# Side-chain replacements in an antibody Fv modelled against a DUF1840 protein

An aspartate near the start of a helix, flanked by hydrophobic residues and the edge of a strand, marked the antibody site on a DUF1840 domain-containing protein from Vibrionaceae. Binding was never measured, and all structures and outcomes described here were computed predictions.

Target sequence: MLITFHSKGSNDITMFGDIAQQLIHMMGFCETVPGAIREEDIAQALKNLKDDINKAKQENKQSGITADSTIEPNPLDADLDDDEFEPEISLSVRAMPLITLLESAVNEKSYVMWE

Starting Fv: VH: EVQLVESGGGLVQPGGSLRLSCAASGFTFSDNAMNWVRQAPGKGLEWVGEIQTKWSSYTTHYAESVKGRFTISRDDSKNSLYLQMNSLKTEDTAVYYCARERYVLVNPYAYSAYLDPWGQGTTVTVSS VL: DIVMTQTPLSLSVTPGQPASISCKSSQSLVFKQGLTLLNWVLQKPGQSPQRLIYEGSKRFSGVPDRFSGSGSGTDFTLKISRVEAEDVGVYYCMQILEGYTFGQGTKLEIK

Predicted structure:
């Protein structure tokens, strides 16, 4: 199921329902589709989402599932900031388009809705 | 290392039942939608169905050819995916793969999906 | 339901020669925000299927640059510029718009 997020002054964001509903839950709201977040609640939703992403990053590092042992820098590589492996969709990457939309909604004093 | 291992295949009579399992390791199983795909001998791939995560209330979807006969379930505490097959027919004879659904950011506004990895498969033979 | 039709169903190719596989869908696979909801999957002999191309044209990591995907709407093409021995297998297109549906597969063999 594809879900699209809308906000005034922003391009729409489209993603698959599982990832969308996970992110909506992390914002602290009901995962029902369709749904909305009122203007006055957007700043809190953005904060909740960022906090939950940070918690998930810390848990992944502690579990040892991360690719840290497989991303050791090769001394002959010139690009130490790039991951030479195709990046898996991490939770922070999954959230980036929605975070951008939420940040815009705060600035524009707009609601956010999804369908 | 990410792994999916199917089990529970075997020989069964038409009209019988069989339950397949898929054991997952090396990733957060509860965060991923899971799929069953089958391949009849000498034939192409056929999607069987999917089960989504707790975020979608474990919603399932099925191919029309199996709807009403097959049931997909999962146990996130055991990192396990299941396929209950009832009222089996000879055309259900196939190798059954489980596969993890993943997402990829295609542009700043949109995600796509793909299946990776696939398990090694388990063979179901429905024969008199 | 979305029907996926591949042609040809079988190819025999001399090593070093190009190969081309067509995939047609019964409805457009282009969605909002520029999504092209078509993937290509490869199944090598005796192996499980593996990812090859996403978004109609984008290679996954580890896929050689001799593989290229193109097309839009309902018509898609997978090309191999110079076929090598390790390219043998069955190639499937796959729609992801409504459930998942595979094409019939195209078996690539070396002459």
């Amino acid at each position: 199921m594809l879900i699209t997020f809308h906000s005034k002054g922003s391009n729409d964001i489209t993603m698959f329902g599982d990832i969308a509903q996970q992110l909506i839950h992390m914002m602290g709201f009901c995962e029902t589709v369709p749904g909305a977040i009122r203007e006055e609640d957007i700043a809190q939703a953005l904060k909740n989402l960022k906090d939950d992403i940070n918690k998930a990053k810390q848990e992944n590092k502690q579990s040892g599932i991360t690719a840290d042992s497989t991303i050791e820098p090769n001394p002959l590589d010139a690009d130490l900031d790039d991951d030479e492996f195709e990046p898996e969709i991490s939770l922070s990457v999954r959230a980036m388009p929605l975070i951008t939309l939420l940040e815009s909604a705060v600035n524009e004093k707009s609601y956010v809705m999804w369908e | 290392e990410v792994q999916l291992v199917e089990s529970g295949g075997g020989l069964v009579q038409p009209g019988g039942s069989l339950r397949l399992s898929c054991a997952a390791s090396g990733f957060t199983f509860s965060d991923n939608a899971m799929n069953w795909v089958r391949q009849a001998p000498g034939k192409g791939l056929e999607w069987v169905g999917e089960i989504q995560t707790k975020w979608s209330s474990y919603t399932t979807h099925y191919a029309e050819s199996v709807k009403g006969r097959f049931t997909i379930s999962r146990d996130d505490s055991k990192n396990s995916l299941y396929l209950q097959m009832n009222s089996l027919k000879t055309e259900d004879t196939a190798v059954y793969y489980c596969a993890r659904e993943r997402y990829v950011l295609v542009n700043p506004y949109a995600y796509s999906a793909y299946l990776d990895p696939w398990g090694q498969g388990t063979t179901v033979t429905v024969s008199s | 339901d979305i029907v996926m039709t591949q042609t040809p169903l079988s190819l025999s190719v001399t090593p070093g020669q190009p190969a081309s596989i067509s995939c047609k869908s019964s409805q457009s696979l282009v969605f909002k925000q520029g999504l092209t909801l078509l993937n290509w999957v490869l199944q090598k002999p005796g192996q499980s299927p593996q990812r090859l191309i996403y978004e109609g044209s984008k290679r996954f990591s580890g896929v050689p640059d001799r593989f290229s995907g193109s097309g839009s709407g309902t018509d898609f093409t997978l090309k191999i510029s110079r076929v090598e021995a390790e390219d043998v297998g069955v190639y499937y297109c796959m729609q992801i718009l409504e459930g998942y549906t595979f094409g019939q597969g195209t078996k690539l063999e070396i002459k």

Residues were numbered sequentially along each chain, without an antibody numbering scheme. In the starting model, heavy-chain CDR-H2 met that aspartate, target D18, and its helix. CDR-H3 paired with the backbone of target T14 and reached target R94 and P97, while light-chain CDR-L1 lay against target L2, D12 and T14. Each mutant was made from the best design so far, called the current lead, and compared with it.

## The D18 helix and the rim of the site

Heavy-chain W55Q, in CDR-H2, was predicted to diminish binding and was discarded. The tryptophan had rested against target Q22 and H25, whereas the glutamine mutant could not be placed reliably on the target. A flexible amide was probably a poor substitute for a broad ring covering the helix surface.

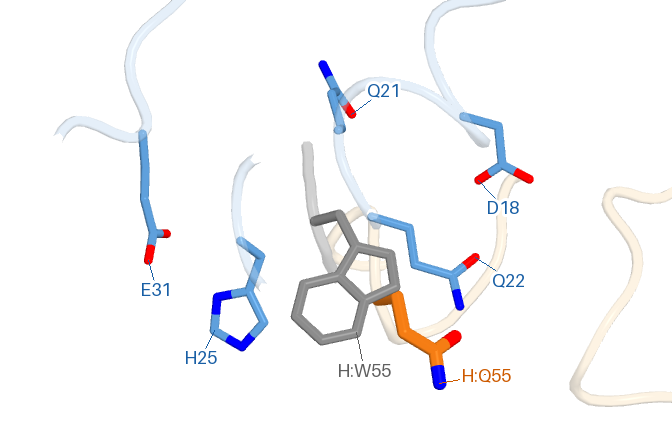
Heavy-chain W55Q is shown with the old side chain in gray, the new one in orange, and target residues including Q21, Q22 and H25 in blue. In every panel, a dashed line is a polar contact in that particular model; a bond that most other predictions lack is treated as absent in the text.

In the same loop, heavy-chain T53S was predicted to boost binding, and this mutant became the current lead. Serine kept the backbone and side-chain hydrogen bonds to target D18 but gave up threonine's packing against it. Hydrogen bonds from heavy-chain S56 to target Q21 and from light-chain Q33 to target T14 also disappeared, so the contacts did not explain the gain. Removing a methyl group may have eased the fit around the carboxylate.

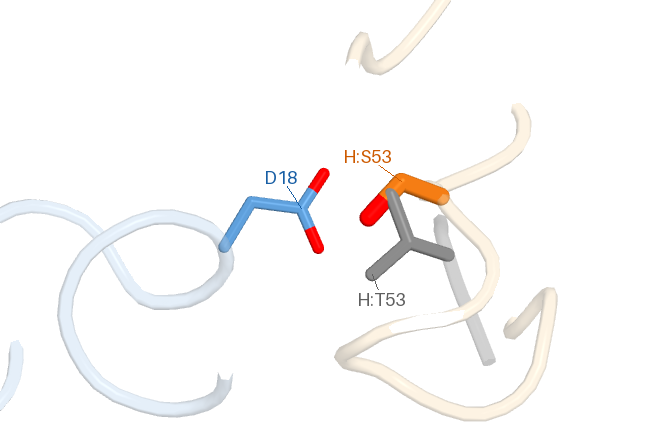
Heavy-chain T53S is shown beside target D18.

A mutant combining heavy-chain S53Y and R100K with light-chain S61I diminished predicted binding and was set aside. Beforehand, heavy-chain S53 had hydrogen-bonded to target D18, heavy-chain R100 in CDR-H3 had made no consistent contact, and light-chain S61 in CDR-L2 had grazed target F85. No dependable complex emerged afterwards. Tyrosine might have crowded the aspartate, but the three effects could not be separated.

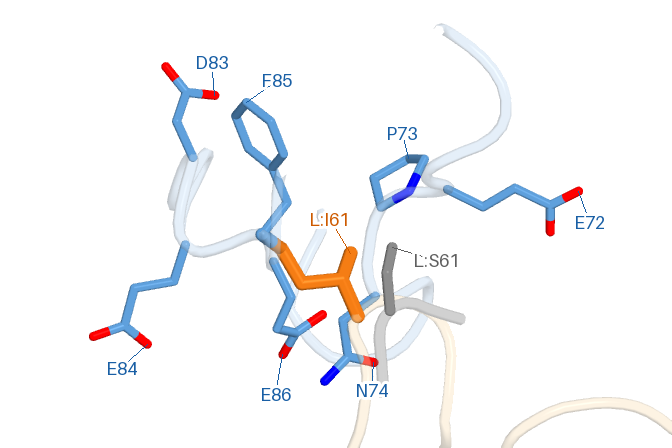
Light-chain S61I is shown near target residues including E84, F85 and E86.

Heavy-chain D31E left predicted binding about the same and was not adopted. This CDR-H1 aspartate had only brushed target Q22, and the longer glutamate brushed target D18 as well, keeping the charge without forming a substantial contact.

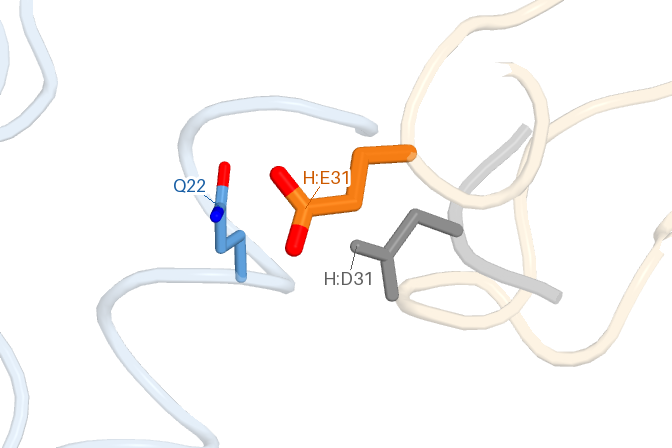
Heavy-chain D31E is shown with target Q22.

With heavy-chain W55H, binding was predicted to diminish. Tryptophan had covered target Q21, Q22 and H25 in the current lead, while histidine left the position of the Fv uncertain. Since neither glutamine nor a smaller aromatic ring could stand in for it, the large nonpolar face of the indole appeared to matter, and tryptophan stayed.

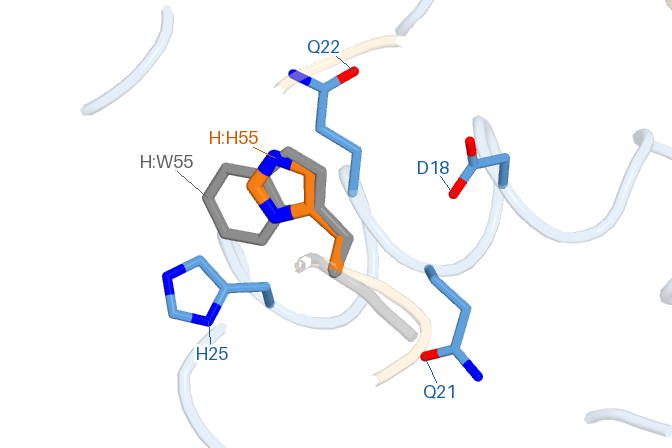
Heavy-chain W55H is shown with target D18, Q21, Q22 and H25.

The heavy-chain replacement S53P was predicted to diminish binding sharply and was rejected. Serine had engaged target D18 through both backbone and side chain, and the proline mutant yielded no credible arrangement. Proline lacks both an amide hydrogen and a hydroxyl, so it probably removed those bonds and may also have distorted the loop.

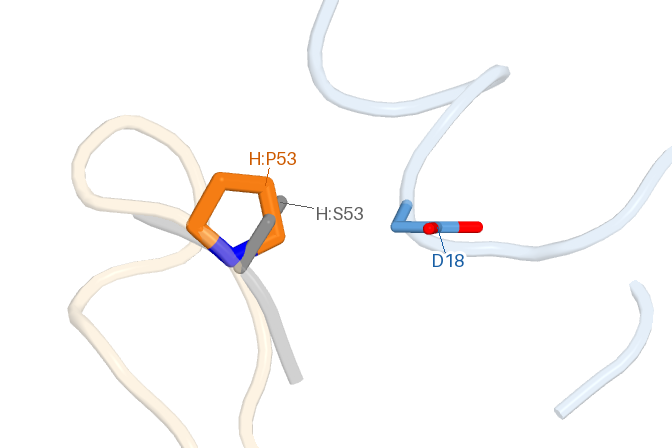
Heavy-chain S53P is shown next to target D18.

Predicted binding was essentially unchanged by heavy-chain F27V in CDR-H1. Neither side chain held a lasting contact with the target, although the Fv shifted. Heavy-chain Y103 gained a hydrogen bond to target D18, while heavy-chain E101 brought a like charge close to it. These effects may have offset each other, and the current lead still carried only T53S.

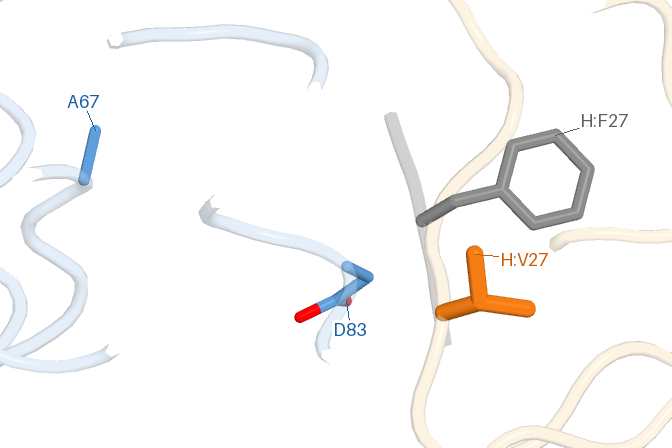
Heavy-chain F27V is shown with target A67 and D83.

## The T14 strand and neighbouring R94

Heavy-chain Y111D, in CDR-H3, was predicted to boost binding and was carried forward. Tyrosine had lain among target M15, I19, I89, R94 and P97, hydrogen-bonding to the backbone of target V93 and R94. Aspartate kept the backbone pairing with target T14 and the packing against M15 and R94, and it formed a salt bridge with that arginine.

The Fv also moved, restoring the bond from light-chain Q33 to target T14 while separating heavy-chain Y109 from target I13 and light-chain L35 from target T14. Charge pairing, perhaps helped by this repositioning, seemed to outweigh the lost nonpolar contact.

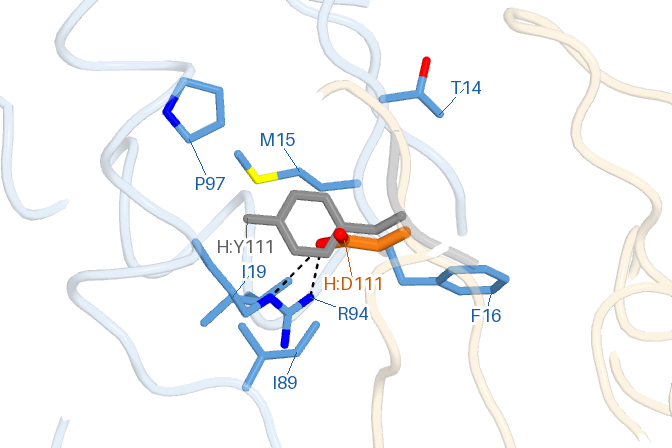
Heavy-chain Y111D is shown among target residues including T14, M15, I89, R94 and P97.

Light-chain F31Y, in CDR-L1, made no appreciable difference to predicted binding and was not kept. Both rings lay against target L2 and T14, and the added hydroxyl found no partner on the target.

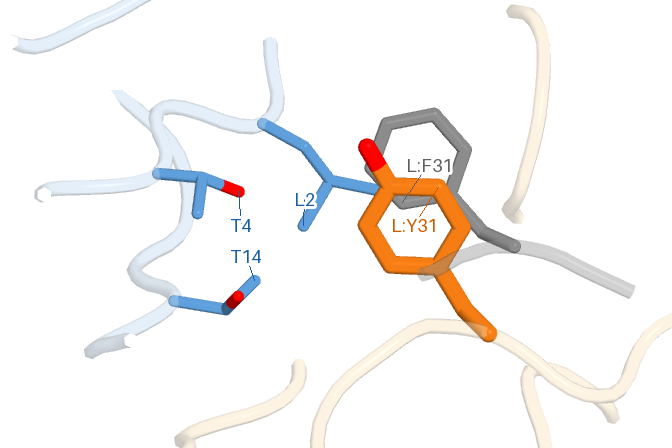
Light-chain F31Y is shown with target L2, T4 and T14.

For heavy-chain D111F, predicted binding stayed level with the current lead, which retained aspartate. Phenylalanine lost the salt bridge but preserved the backbone pairing with target T14 and added packing against target I89 and P97. As the Fv shifted, heavy-chain Y109 regained target I13, light-chain L35 regained target T14, and heavy-chain A33 lost a backbone hydrogen bond to target D18. Nonpolar packing apparently could compensate for the charge pair. This suggested that tyrosine's earlier disadvantage lay in accommodating its hydroxyl rather than its ring.

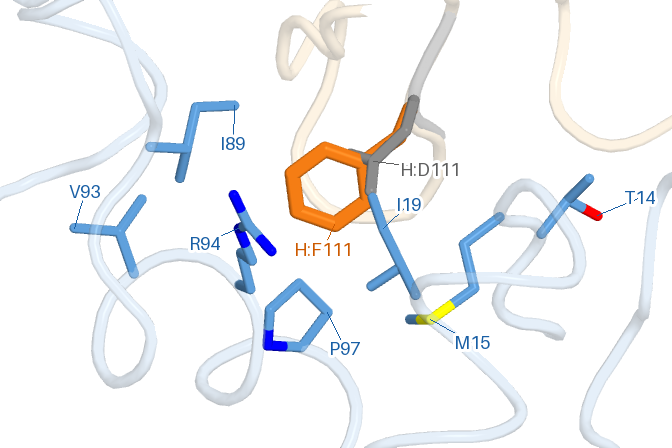
Heavy-chain D111F is shown among target residues including M15, I89, R94 and P97.

A boost in binding was predicted for heavy-chain A110V, which joined the current lead. Alanine and valine both made only glancing contact with target T14, but light-chain L37 newly settled against target L2. Because β-branched residues favor extended backbones, valine may have steadied the stretch of CDR-H3 that paired with the target strand.

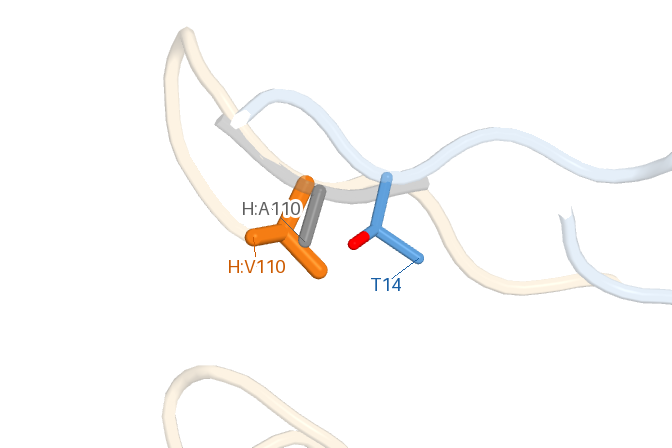
Heavy-chain A110V is shown beside target T14.

Heavy-chain N107S had little effect on predicted binding, and the current lead stood. Neither asparagine nor serine engaged the target consistently from this CDR-H3 position.

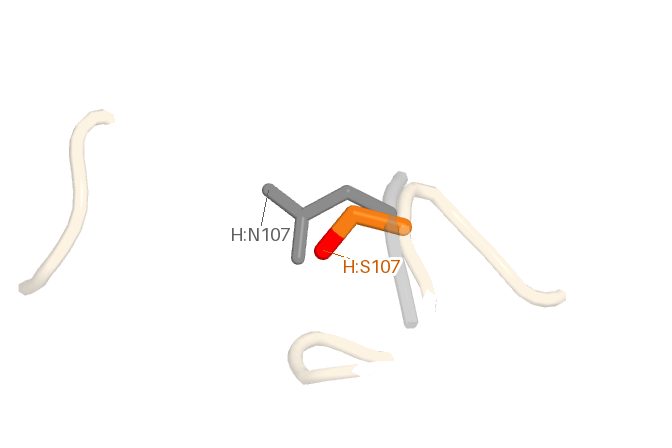
Heavy-chain N107S is shown with no target residue near enough to be drawn.

Light-chain F31Y, tested again with heavy-chain V110 present, was neutral for predicted binding and was not retained. The ring still covered target L2 and T14. A backbone hydrogen bond appeared from heavy-chain Y109 to target R94, without evident benefit.

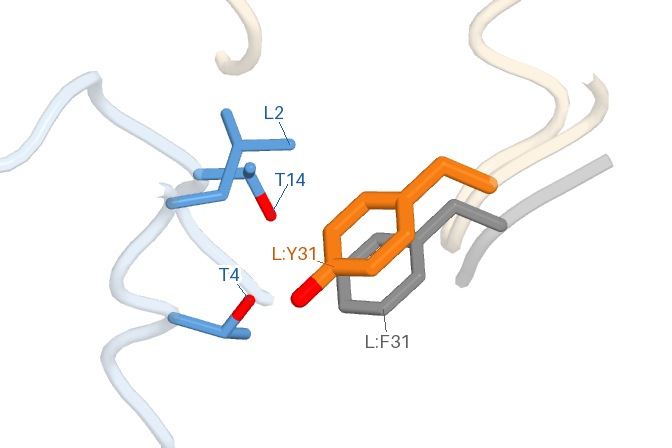
Light-chain F31Y is shown alongside target L2, T4 and T14.

## CDR-H3 around P97, F16 and the acidic loop

Together, heavy-chain N107S, P108W and S112T were predicted to boost binding, and all three entered the current lead. Heavy-chain P108 had merely skimmed target P97, whereas tryptophan lay against target M96 and P97 and hydrogen-bonded through its backbone to target R94. Heavy-chain residue 107 still had no stable contact, and residue 112 still only grazed target F16. Elsewhere, heavy-chain Y109 gained packing against target I13, as did light-chain L35 against target L2.

An indole covering a nonpolar patch of helix was a plausible explanation, particularly as N107S alone had been neutral. However, neither P108W nor S112T was tested alone, so the gain could be assigned only to the combination.

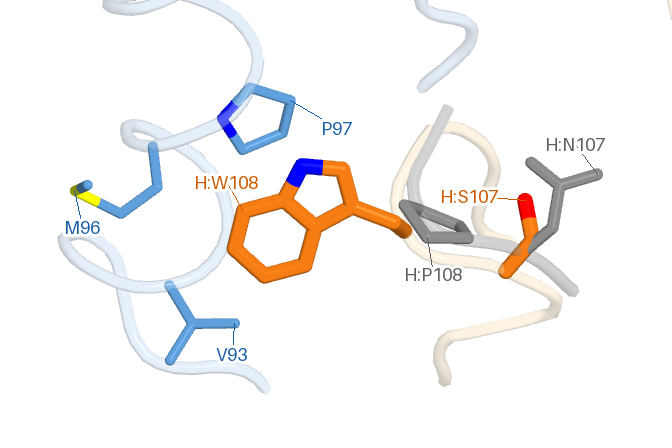
Heavy-chain P108W and N107S are shown with target V93, M96 and P97.

Heavy-chain D111Y, which restored the starting residue, was predicted to diminish binding greatly, and aspartate was kept. It had paired with the backbone of target T14, packed against target M15 and R94, hydrogen-bonded to the backbone of target F16 and formed the R94 salt bridge. The tyrosine mutant had no well-defined binding mode. The penalty exceeded the earlier gain from Y111D, possibly because the altered loop, with heavy-chain W108 now on target P97, left less room for tyrosine.

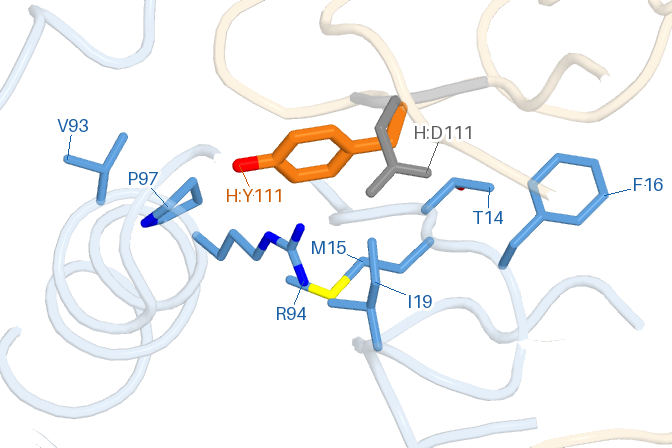
Heavy-chain D111Y is shown among target residues including T14, M15, F16, R94 and P97.

Predicted binding diminished with heavy-chain T112Q, which was dropped. Glutamine packed against target F16, which threonine had scarcely reached, so the contacts did not account for the loss. A short side chain may have suited the loop better than a long, flexible amide beside an aromatic ring.

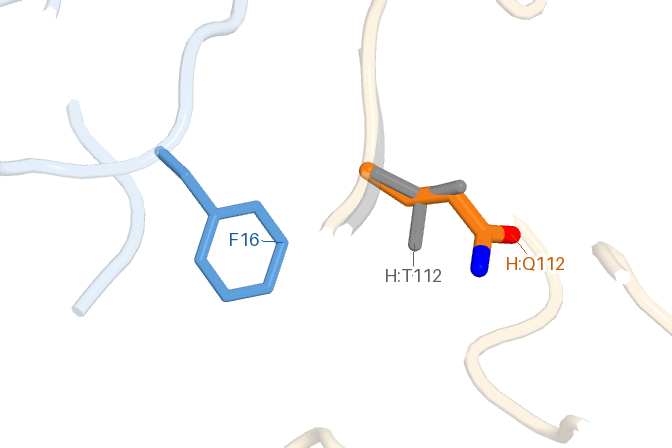
Heavy-chain T112Q is shown near target F16, with the previous binder superimposed on the new pose.

Heavy-chain R102E left predicted binding roughly where it was and was not adopted. Arginine had hydrogen-bonded to the backbone of target E86 and had both packed against and formed a salt bridge with target E88. Glutamate instead placed a like charge near E88, while heavy-chain S53 gained packing against target D18. The contacts did not readily explain this tolerance, although charges on a potentially mobile, solvated loop may have contributed little.

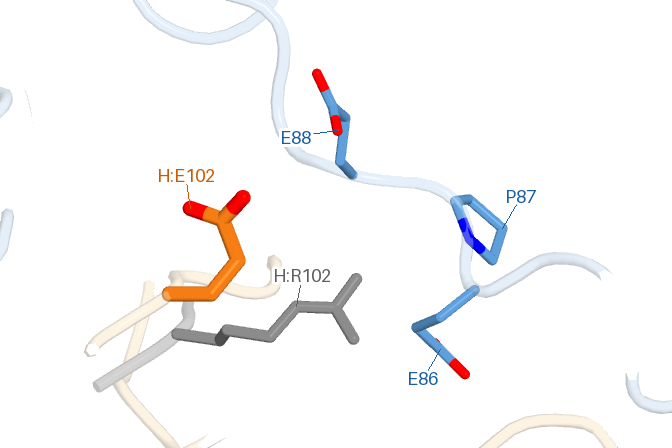
Heavy-chain R102E is shown with target E86, P87 and E88.

## The interface as a whole

The best design carried heavy-chain T53S, N107S, P108W, A110V, Y111D and S112T, with the light chain unaltered. It was predicted to bind far better than the starting Fv, and its interface was modelled with confidence.

Final Fv: VH: EVQLVESGGGLVQPGGSLRLSCAASGFTFSDNAMNWVRQAPGKGLEWVGEIQSKWSSYTTHYAESVKGRFTISRDDSKNSLYLQMNSLKTEDTAVYYCARERYVLVSWYVDTAYLDPWGQGTTVTVSS VL: DIVMTQTPLSLSVTPGQPASISCKSSQSLVFKQGLTLLNWVLQKPGQSPQRLIYEGSKRFSGVPDRFSGSGSGTDFTLKISRVEAEDVGVYYCMQILEGYTFGQGTKLEIK

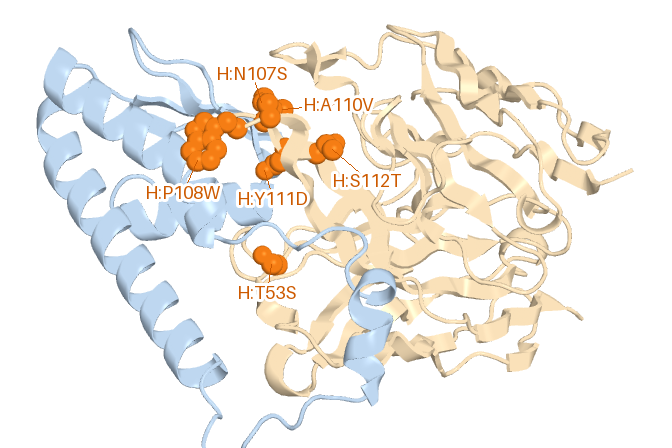
The whole final complex is shown with the target in pale blue, the binder in pale orange, and side chains that differed from the start as orange spheres.

At the target's D18 helix, the predictions favored a small hydrogen-bonding serine at heavy-chain 53 and a broad tryptophan at heavy-chain 55. Along the strand, they favored backbone pairing of heavy-chain 109 and 111 with target T14, with valine between them. Heavy-chain 111 was best kept as an aspartate facing target R94, although phenylalanine matched it in an earlier background. Tryptophan at heavy-chain 108, over target M96 and P97, was favored in combination with heavy-chain S107 and T112. Light-chain 31 accepted either phenylalanine or tyrosine over target L2 and T14.

The predictions argued against proline at heavy-chain 53, smaller polar residues at 55, tyrosine at 111 and glutamine at 112. They were largely indifferent to the replacements tried at heavy-chain 27, 31, 102 and 107, even when one removed a salt bridge to the target's acidic loop.